The target, a bacterial metallopeptidase family protein: MVKSRAKENGMPTRLRLNAAEFDGVVAQAIERLPEEIRGYLDNMMIAVRNRPSRSMLREVGLNKGDTLLGLFQGVPLVHRSVTAPPLYPDTIYLFQEPLEEVCNTIEELEEQIEITLVHEVAHFVGMTEERLTELGYG

The starting binder, an antibody Fv: VH: EVQLVESGGGVVQPGRSLRLSCAASEFNFSTYFMHWVRQAPGKGLEWVALISKNGKVKYYADSVKGRFTISRDNSKNTLYLQMNSLRAEDTAVYYCARFGLISSGGSGSGMVWGQGTTVTVSS VL: EIVMTQSPAFMSATPGDKVNISCKASQDIDDFLNWYQQKPGEAAIFIIQEDGKAGPGISPRFSGSGYGTDFTLTINNIESEDAAYYFCLQLFMYPWTFGGGTKVEIK

Backbone model:
């Protein structure tokens, strides 16, 4: 069995990062976020998975052949209840393999992660499309 | 390389208090959720608490809820655990742990641990 | 609280063996389960991803399987450096809970 380095050489053209490299790109993408958006992430967990699970795809109404770049798991702020506290920290999942598949360079990956994070935060806070456009993500 | 160095452990009597510290270096401390995990002598690991990046969200294991307080000072790159009303069953090695951008280790960024500090609660 | 029951607590293996370690959750946790390895005097390290693959830097001899309540860590072609204490951890809901651990010794 050939190790991951040999597999990378045998499958040219696809962006592939190890865990530390991917985390570094995520950190850079977070630093590029508008301060308002970045502020919401202070109390959210950001988790990386290789691909969405089957139940994650079903939860958002997608099939096995579909994929996701990111997913917010939690209760949006506008629906939050003080009498029904969450069972876990609000979490944004980033899906590394789907993200790498749509990008050719580290720069593209950083930008795509930035866009993904903004849209997942927008879902969390119930942000309007108008507000997203004002922030440059419309 | 990431470093987490716990301190403040010691021998204390039941009912007393102790404050643990964890000095973090070689990474951007303020961008990660931080955790405490403990291991009693001859026992398995137990997750104790977590704190969000800005410290506003905190979660605790039932065994310590109401007695322990997790906190952080991002300007000093330091994580704390205030342990009040200590009991014999709190005797353990306490580990500071980093989760943050990746809490479940999908691409290999799993939990990073310190070397631990020992707390012994006995009369 | 979700109880994680891990078995066996101890096993002895011969180099080249295939070893299985079981974790059973007291309720459905989807695939929210991680496996960790801890050698004496060292911090634990993450070894198995949610999709059951060995993590980066981890030998592909390690794999995980399971969904829902029954999970298995498999070590193929076990080697002497695999002697360690192995834990599962559920991340489905708080409090996060560990299995009791399995000490693996190599003969």
């Amino acid at each position: 069995m050939v190790k991951s380095r040999a597999k990378e050489n045998g499958m040219p053209t696809r962006l592939r990062l190890n865990a530390a490299e991917f985390d570094g790109v995520v950190a850079q993408a977070i630093e590029r976020l508008p301060e308002e958006i970045r502020g919401y992430l202070d109390n959210m967990m950001i988790a990386v998975r290789n691909r969405p699970s089957r139940s994650m795809l079903r939860e958002v109404g997608l099939n096995k052949g579909d994929t996701l770049l990111g997913l917010f798991q939690g209760v949006p702020l506008v629906h939050r209840s003080v009498t029904a506290p969450p069972l876990y920290p609000d979490t944004i999942y980033l899906f590394q393999e789907p993200l790498e598949e749509v990008c050719n360079t580290i720069e593209e990956l950083e930008e795509q992660i930035e866009i993904t994070l903004v849209h997942e935060v927008a879902h969390f806070v119930g942000m309007t499309e108008e507000r997203l456009t004002e922030l440059g993500y419309g | 390389e990431v470093q987490l160095v716990e301190s403040g452990g010691g021998v204390v009597q039941p009912g007393r208090s102790l404050r643990l510290s964890c000095a973090a270096s070689e990474f951007n401390f303020s961008t990660y959720f931080m955790h405490w995990v403990r291991q009693a002598p001859g026992k398995g690991l137990e997750w104790v608490a977590l704190i969000s990046k800005n410290g506003k969200v905190k979660y605790y294991a039932d065994s310590v809820k109401g007695r322990f307080t997790i906190s952080r000072d991002n300007s000093k790159n330091t994580l704390y655990l205030q342990m009040n009303s200590l009991r014999a069953e709190d005797t353990a090695v306490y580990y500071c742990a980093r989760f943050g951008l990746i809490s479940s280790g999908g691409s290999g960024s799993g939990m990073v641990w310190g070397q631990g500090t020992t707390v012994t609660v006995s009369s | 609280e979700i109880v994680m029951t891990q078995s066996p607590a101890f096993m002895s293996a011969t180099p080249g063996d295939k070893v299985n370690i079981s974790c059973k959750a007291s309720q459905d946790i989807d695939d929210f389960l991680n496996w960790y390895q801890q050698k004496p005097g060292e911090a634990a390290i993450f070894i198995i991803q949610e999709d059951g693959k060995a993590g980066p830097g981890i030998s592909p001899r390690f794999s995980g399987s399971g969904y829902g309540t029954d999970f298995t860590l498999t070590i193929n072609n076990i080697e002497s450096e695999d002697a360690a204490y192995y834990f599962c951890l559920q991340l489905f809901m708080y409090p996060w809970t560990f299995g009791g651990g399995t000490k693996v010794e190599i003969k």

The site spans a strand (Met45 to Arg49), the helical residues Ala19, Asp23 and Leu41 to Asn43, the stretch from Asn50 to Met56, and the loop around Tyr88. Binder residues carry the prefix H: (heavy chain) or L: (light chain), target residues carry none, and numbering is sequential along each chain. All structures and binding effects are computed, and none is measured. Each mutant is compared with the reference, the best design so far.

The binder is first changed by H:S107N, with no net effect on predicted binding. In CDR-H3, H:Ser107 grazes Ala19, and the asparagine only brushes Asp23 and Val48. Elsewhere L:Gln49 gains a hydrogen bond to Asn50, while H:Asn54 leaves Asp42. The mutation is not kept.

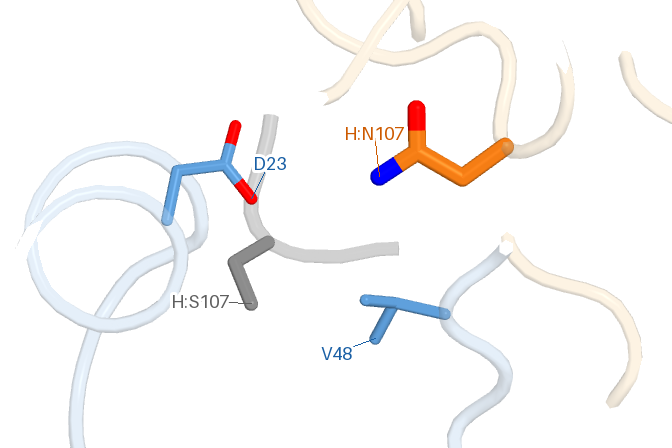
H:S107N near Asp23 and Val48, with the old side chain gray, the new one orange and target residues blue. Throughout, dashed lines are the polar contacts of just the one model drawn; the description keeps to bonds found in a majority of the models.

Consider H:N54E, H:L101F, H:S107A and L:F32H together: predicted affinity is lowered. In the reference, H:Asn54 lies against Asp42, H:Leu101 against Val26 and Ile46, and L:Phe32 against Met56 and Tyr93. The mutant cannot be placed reliably. Glutamate near Asp42 or a more polar ring at L:32 may be unfavorable, but the effects cannot be separated.

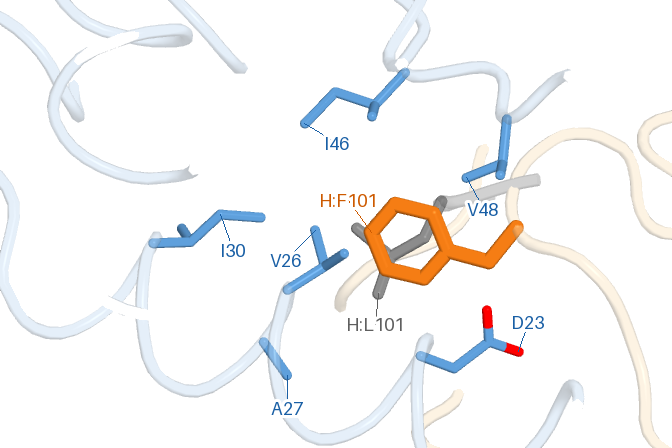
H:L101F with Val26, Ile46 and Val48.

The model indicates that L:D31M weakens the interface. L:Asp31, in CDR-L1, forms a salt bridge with Arg49 that uncharged methionine cannot make. The mutant's pose is uncertain, but this isolated change suggests that the charge pair matters.

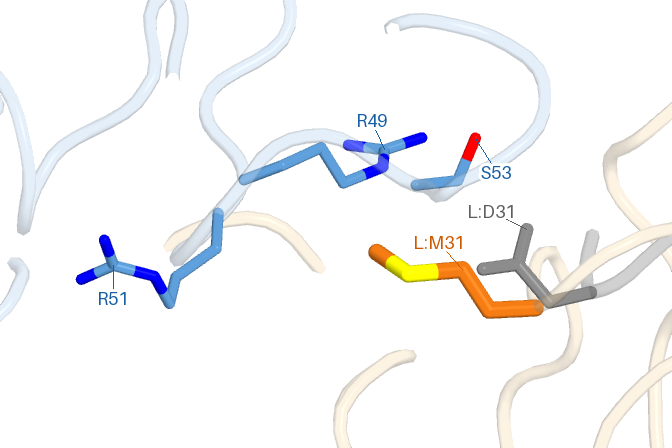
L:D31M with Arg49, Arg51 and Ser53.

For the mutant combining H:S52N, H:I102W and L:W96V, computed affinity is similar to the reference. H:Asn52 keeps the serine's hydrogen bond to Asn43. H:Trp102 rests on Val48 and Arg49, whereas the isoleucine met Asp23. L:Val96 gives up the tryptophan's contact with Met45, and L:Glu50 gains a hydrogen bond to the Asn50 backbone. Gains and losses may cancel, and the reference stands.

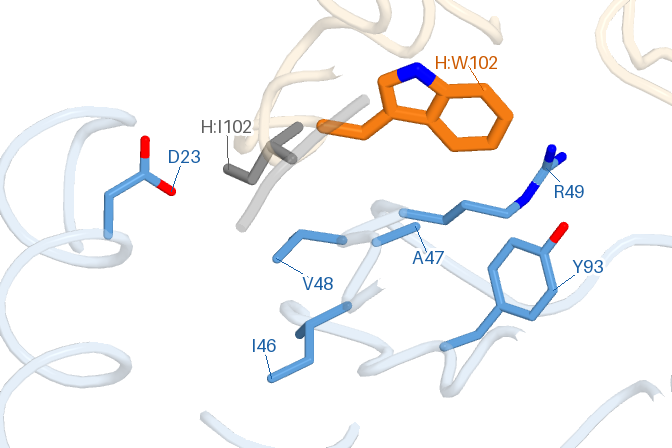
H:I102W with Asp23, Val48 and Arg49.

When H:N54D, H:S103K and L:F32V are introduced, predicted affinity falls. No dependable pose emerges. Aspartate would bring negative charge toward Asp42, and valine offers Met56 and Tyr93 less surface than phenylalanine does; H:Ser103 has no stable contact to lose. Either of those two changes could contribute, though neither is tested alone.

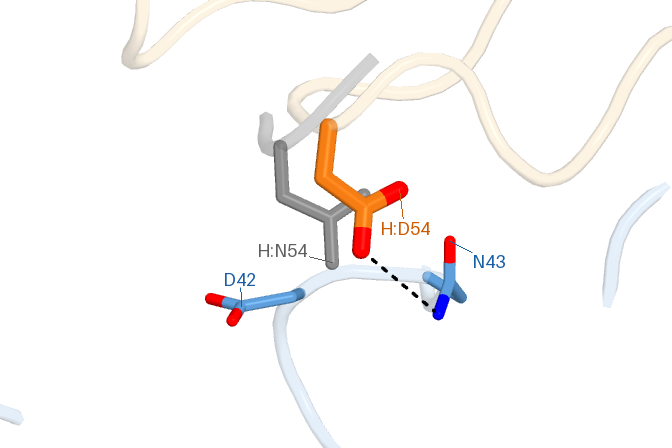
H:N54D with Asp42 and Asn43.

Under H:F99L, H:L101R and L:Y94L, predicted binding is improved. H:Arg101 exchanges the leucine's hydrophobic contacts with Val26 and Ile46 for a salt bridge with Asp23, a hydrogen bond to Gln96 and packing against Ala19 and Val48. Arginine suits such a mixed surface, having a charged tip on an aliphatic stem. L:Leu94 lies along Leu87, Tyr88 and Pro89, without the tyrosine's backbone hydrogen bond to Leu87. Neither residue at H:99 holds a contact. Credit cannot be divided, and all three mutations enter the new reference.

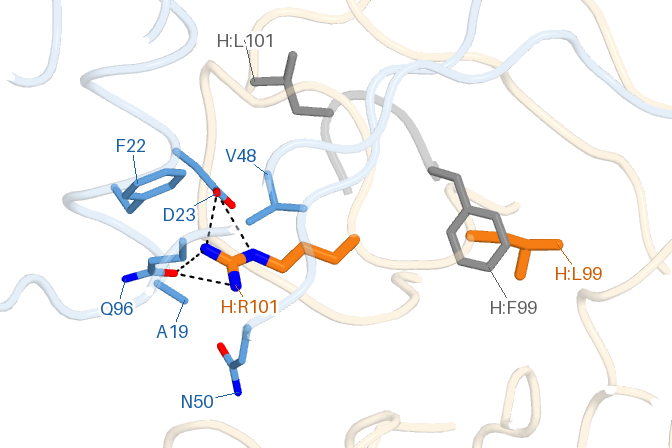
H:L101R and H:F99L with Ala19, Asp23, Val48 and Gln96.

The binder is next changed by H:G106R, and no net effect on binding is predicted. Neither glycine nor arginine engages the target consistently at this CDR-H3 position, so the added charge apparently finds no partner. Glycine stays.

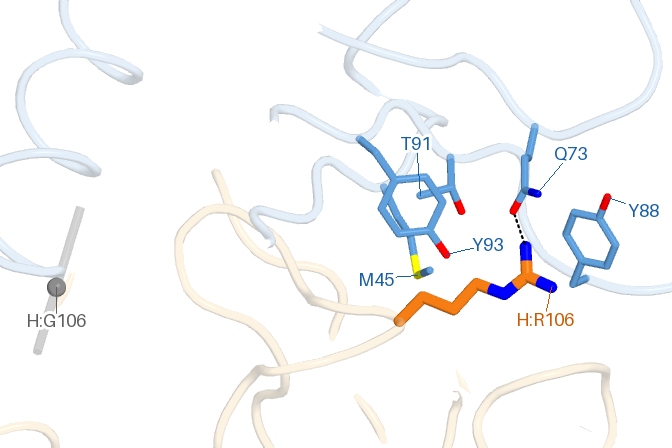
H:G106R with Met45, Gln73 and Tyr88.

Consider H:R101L, L:F32K and L:L94F: relative to the reference, modelled affinity is lowered. Leucine cannot reproduce the arginine's bonds to Asp23 and Gln96, lysine puts a charge where phenylalanine meets Met56 and Tyr93, and L:94 becomes bulkier beside the Tyr88 loop. With the complex poorly defined, the cause remains open.

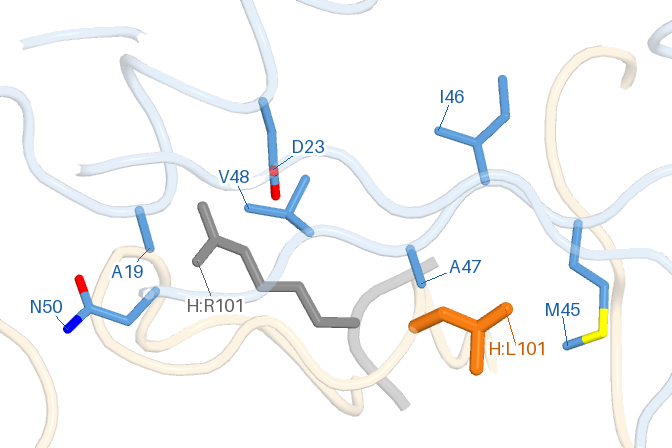
H:R101L with Ala19, Asp23 and Val48.

According to the model, H:K53R leaves the interface about as strong as before. In CDR-H2, H:Lys53 hydrogen-bonds to the backbones of Leu41 and Asp42. Arginine preserves these bonds and also reaches the Met44 backbone and Ile46, without evident benefit. Either long, basic side chain seems adequate, and lysine is retained.

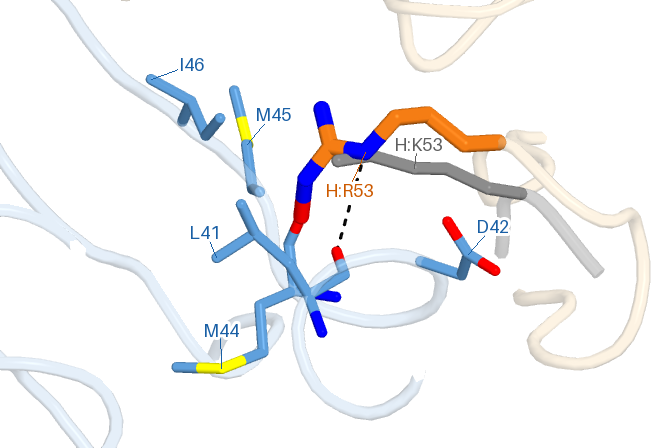
H:K53R with Leu41, Asp42, Met44 and Ile46.

For the mutant carrying H:F33I, H:R101Y and H:S104Y, predicted affinity is much lower. Isoleucine replaces the ring covering Asn43, Met44 and Met45, tyrosine removes the charge paired with Asp23, and H:104, which has no lasting contact, gains bulk. The pose is unresolved, but altering two well-engaged residues at once plausibly explains the large loss.

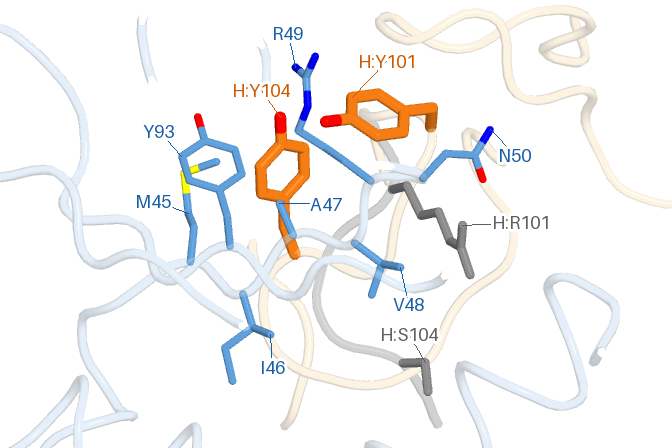
H:R101Y and H:S104Y with the strand from Met45 to Arg49.

When L:D30N is put into the binder, computed affinity falls. L:Asp30 hydrogen-bonds to Ser53 and Ser55. Asparagine is nearly the same size but neutral, and the mutant has no well-defined placement. A carboxylate may be the better acceptor for these hydroxyls, or may suit the nearby arginines.

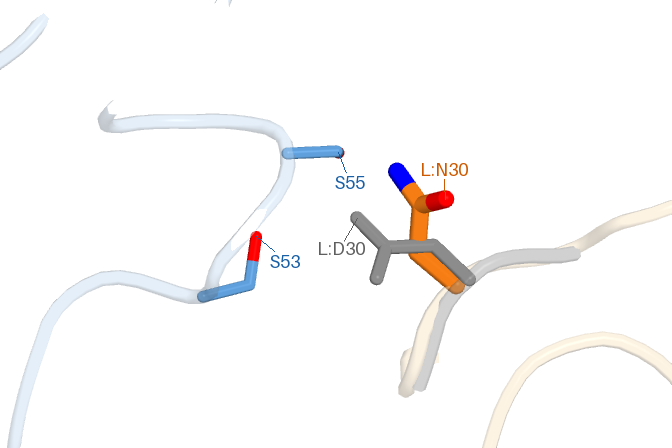
L:D30N with Ser53 and Ser55.

Binding under H:I102R is predicted to be improved. In the current reference, H:Ile102 sits on Met45. The pose shifts, and H:Arg102 takes over the salt bridge with Asp23 and the packing on Ala19 and Val48 from H:Arg101, while also hydrogen-bonding to Gln96. The interaction is thus transferred between neighbors, perhaps with better geometry from H:102. This mutant becomes the reference.

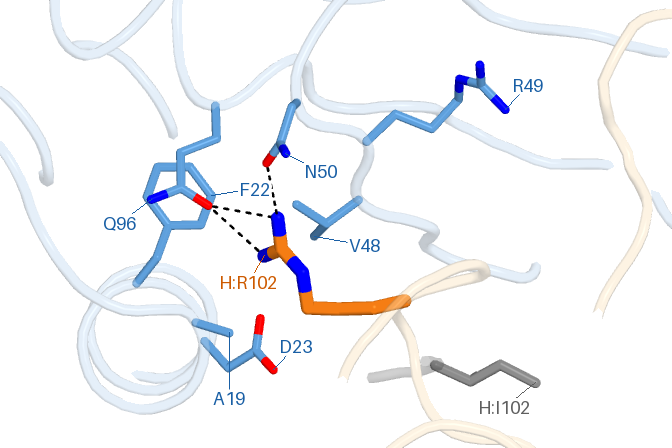
H:I102R with Ala19, Asp23, Val48 and Gln96.

The binder is then changed by H:S107Q, which has no net effect on modelled binding. Neither side chain keeps in touch with the target, consistent with the earlier indifference to asparagine here. The reference is unchanged.

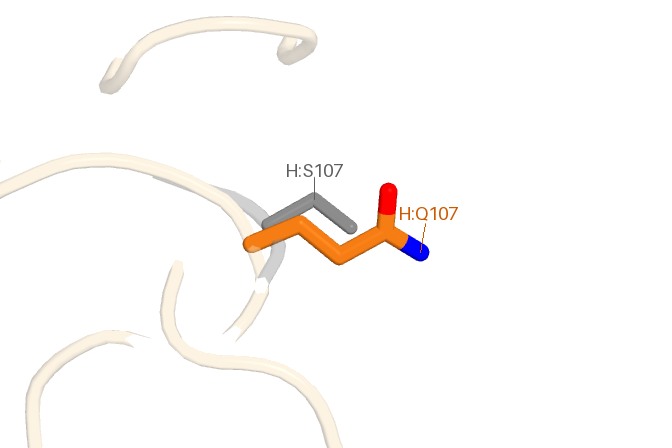
H:S107Q, with no target residue close enough to be drawn.

Consider H:F33Y, H:S52R and H:Y59F: predicted affinity is sharply lowered. These add a hydroxyl to the ring over Asn43 to Met45, enlarge the serine bonded to Asn43, and remove a hydroxyl from the ring against Pro86 and Pro89. Since asparagine is tolerated at H:52 in an earlier combination, arginine may simply be too large. Without a credible pose or separate mutants, this remains conjecture.

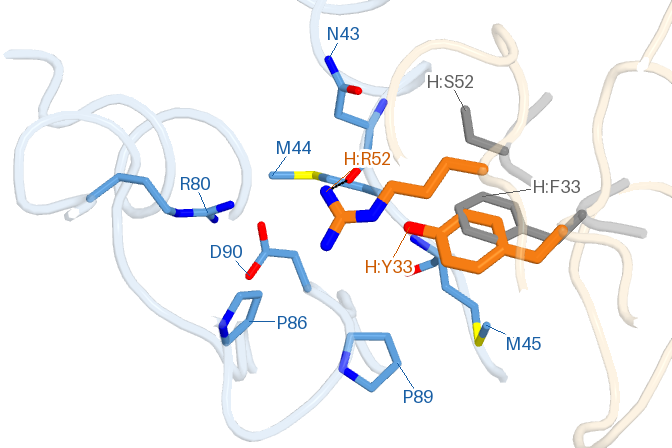
H:F33Y and H:S52R with Asn43, Met44 and Met45.

The model indicates that H:V57K, H:L99Q, H:S107Q and L:L91Q together strengthen the interface. H:Gln99 settles against Met45, which the leucine only skims. H:Lys57 keeps the valine's contact with Asn43 but approaches the like-charged Arg80. H:Gln107 grazes Ala19, and L:91 has no persistent contact before or after. The contacts do not clearly explain the gain, and all four mutations are carried forward.

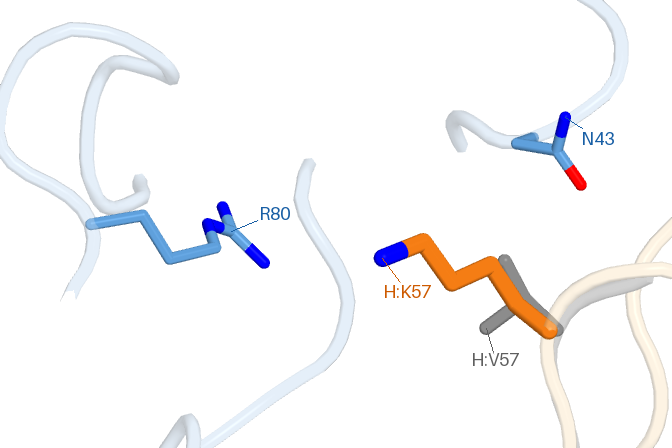
H:V57K with Asn43 and Arg80.

For mutant H:R102V, predicted affinity is lower than that of the reference. Valine scarcely reaches Ala19 and Val48 and cannot bond to Asp23 or Gln96. Elsewhere, L:Glu50 loses Asn50 and L:Asp51 loses its salt bridge with Arg51, while H:Ser104 meets Asn50 and L:Trp96 meets Tyr88. This single change supports a need for length and positive charge at H:102, and arginine is kept.

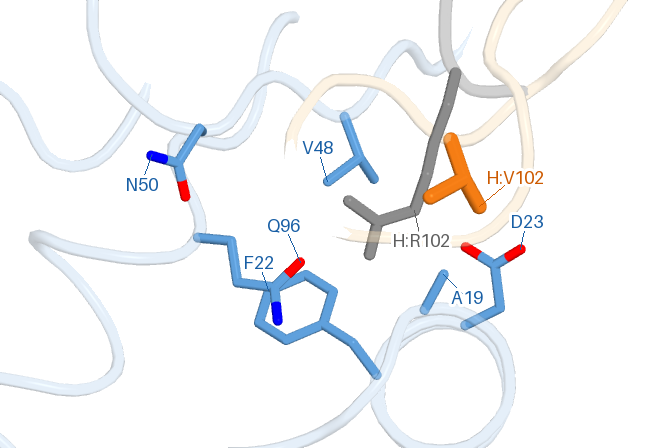
H:R102V with Ala19, Asp23, Val48 and Gln96.

The best design overall carries H:V57K, H:F99Q, H:L101R, H:I102R, H:S107Q, L:L91Q and L:Y94L. It is predicted to bind far better than the starting binder, with moderate confidence in the interface. Its sequence is: VH: EVQLVESGGGVVQPGRSLRLSCAASEFNFSTYFMHWVRQAPGKGLEWVALISKNGKKKYYADSVKGRFTISRDNSKNTLYLQMNSLRAEDTAVYYCARQGRRSSGGQGSGMVWGQGTTVTVSS VL: EIVMTQSPAFMSATPGDKVNISCKASQDIDDFLNWYQQKPGEAAIFIIQEDGKAGPGISPRFSGSGYGTDFTLTINNIESEDAAYYFCLQQFMLPWTFGGGTKVEIK

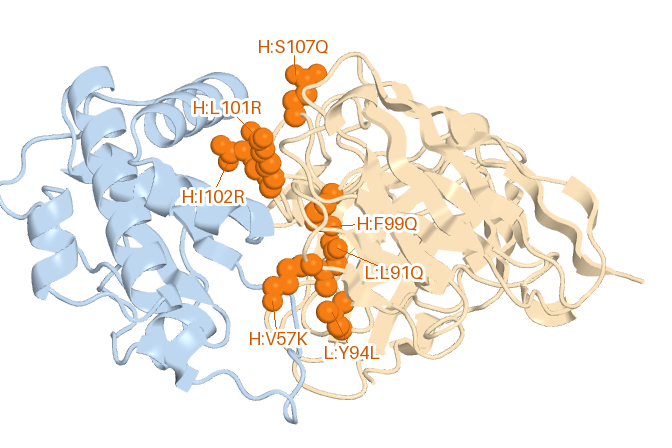
The whole final complex, with the target pale blue, the binder pale orange and side chains that differ from the start as orange spheres.

The predictions favor an arginine in CDR-H3, best supported at H:102, that pairs with Asp23, bonds to Gln96 and lies across Ala19 and Val48. Its neighbor H:Arg101 then bonds backbone to backbone with Val48. On the light chain they favor acidic residues, with L:Asp30 facing Ser53 and L:Asp31 facing Arg49. Single mutants support the choices at H:102, L:30 and L:31.

The remaining preferences rest largely on combined mutations and are less certain. They are phenylalanine at H:33 over Asn43 to Met45 and at L:32 against Met56 and Tyr93, compact polar residues at H:52 and H:54 beside Asp42 and Asn43, and leucine at L:94 along Leu87 to Pro89. Lysine and arginine serve similarly at H:53, and lone substitutions at H:106 and H:107 offer little. The predictions argue against neutralizing the CDR-L1 aspartates or shortening H:Arg102 and, more tentatively, against acids near Asp42, bulk at H:52 and replacing either phenylalanine.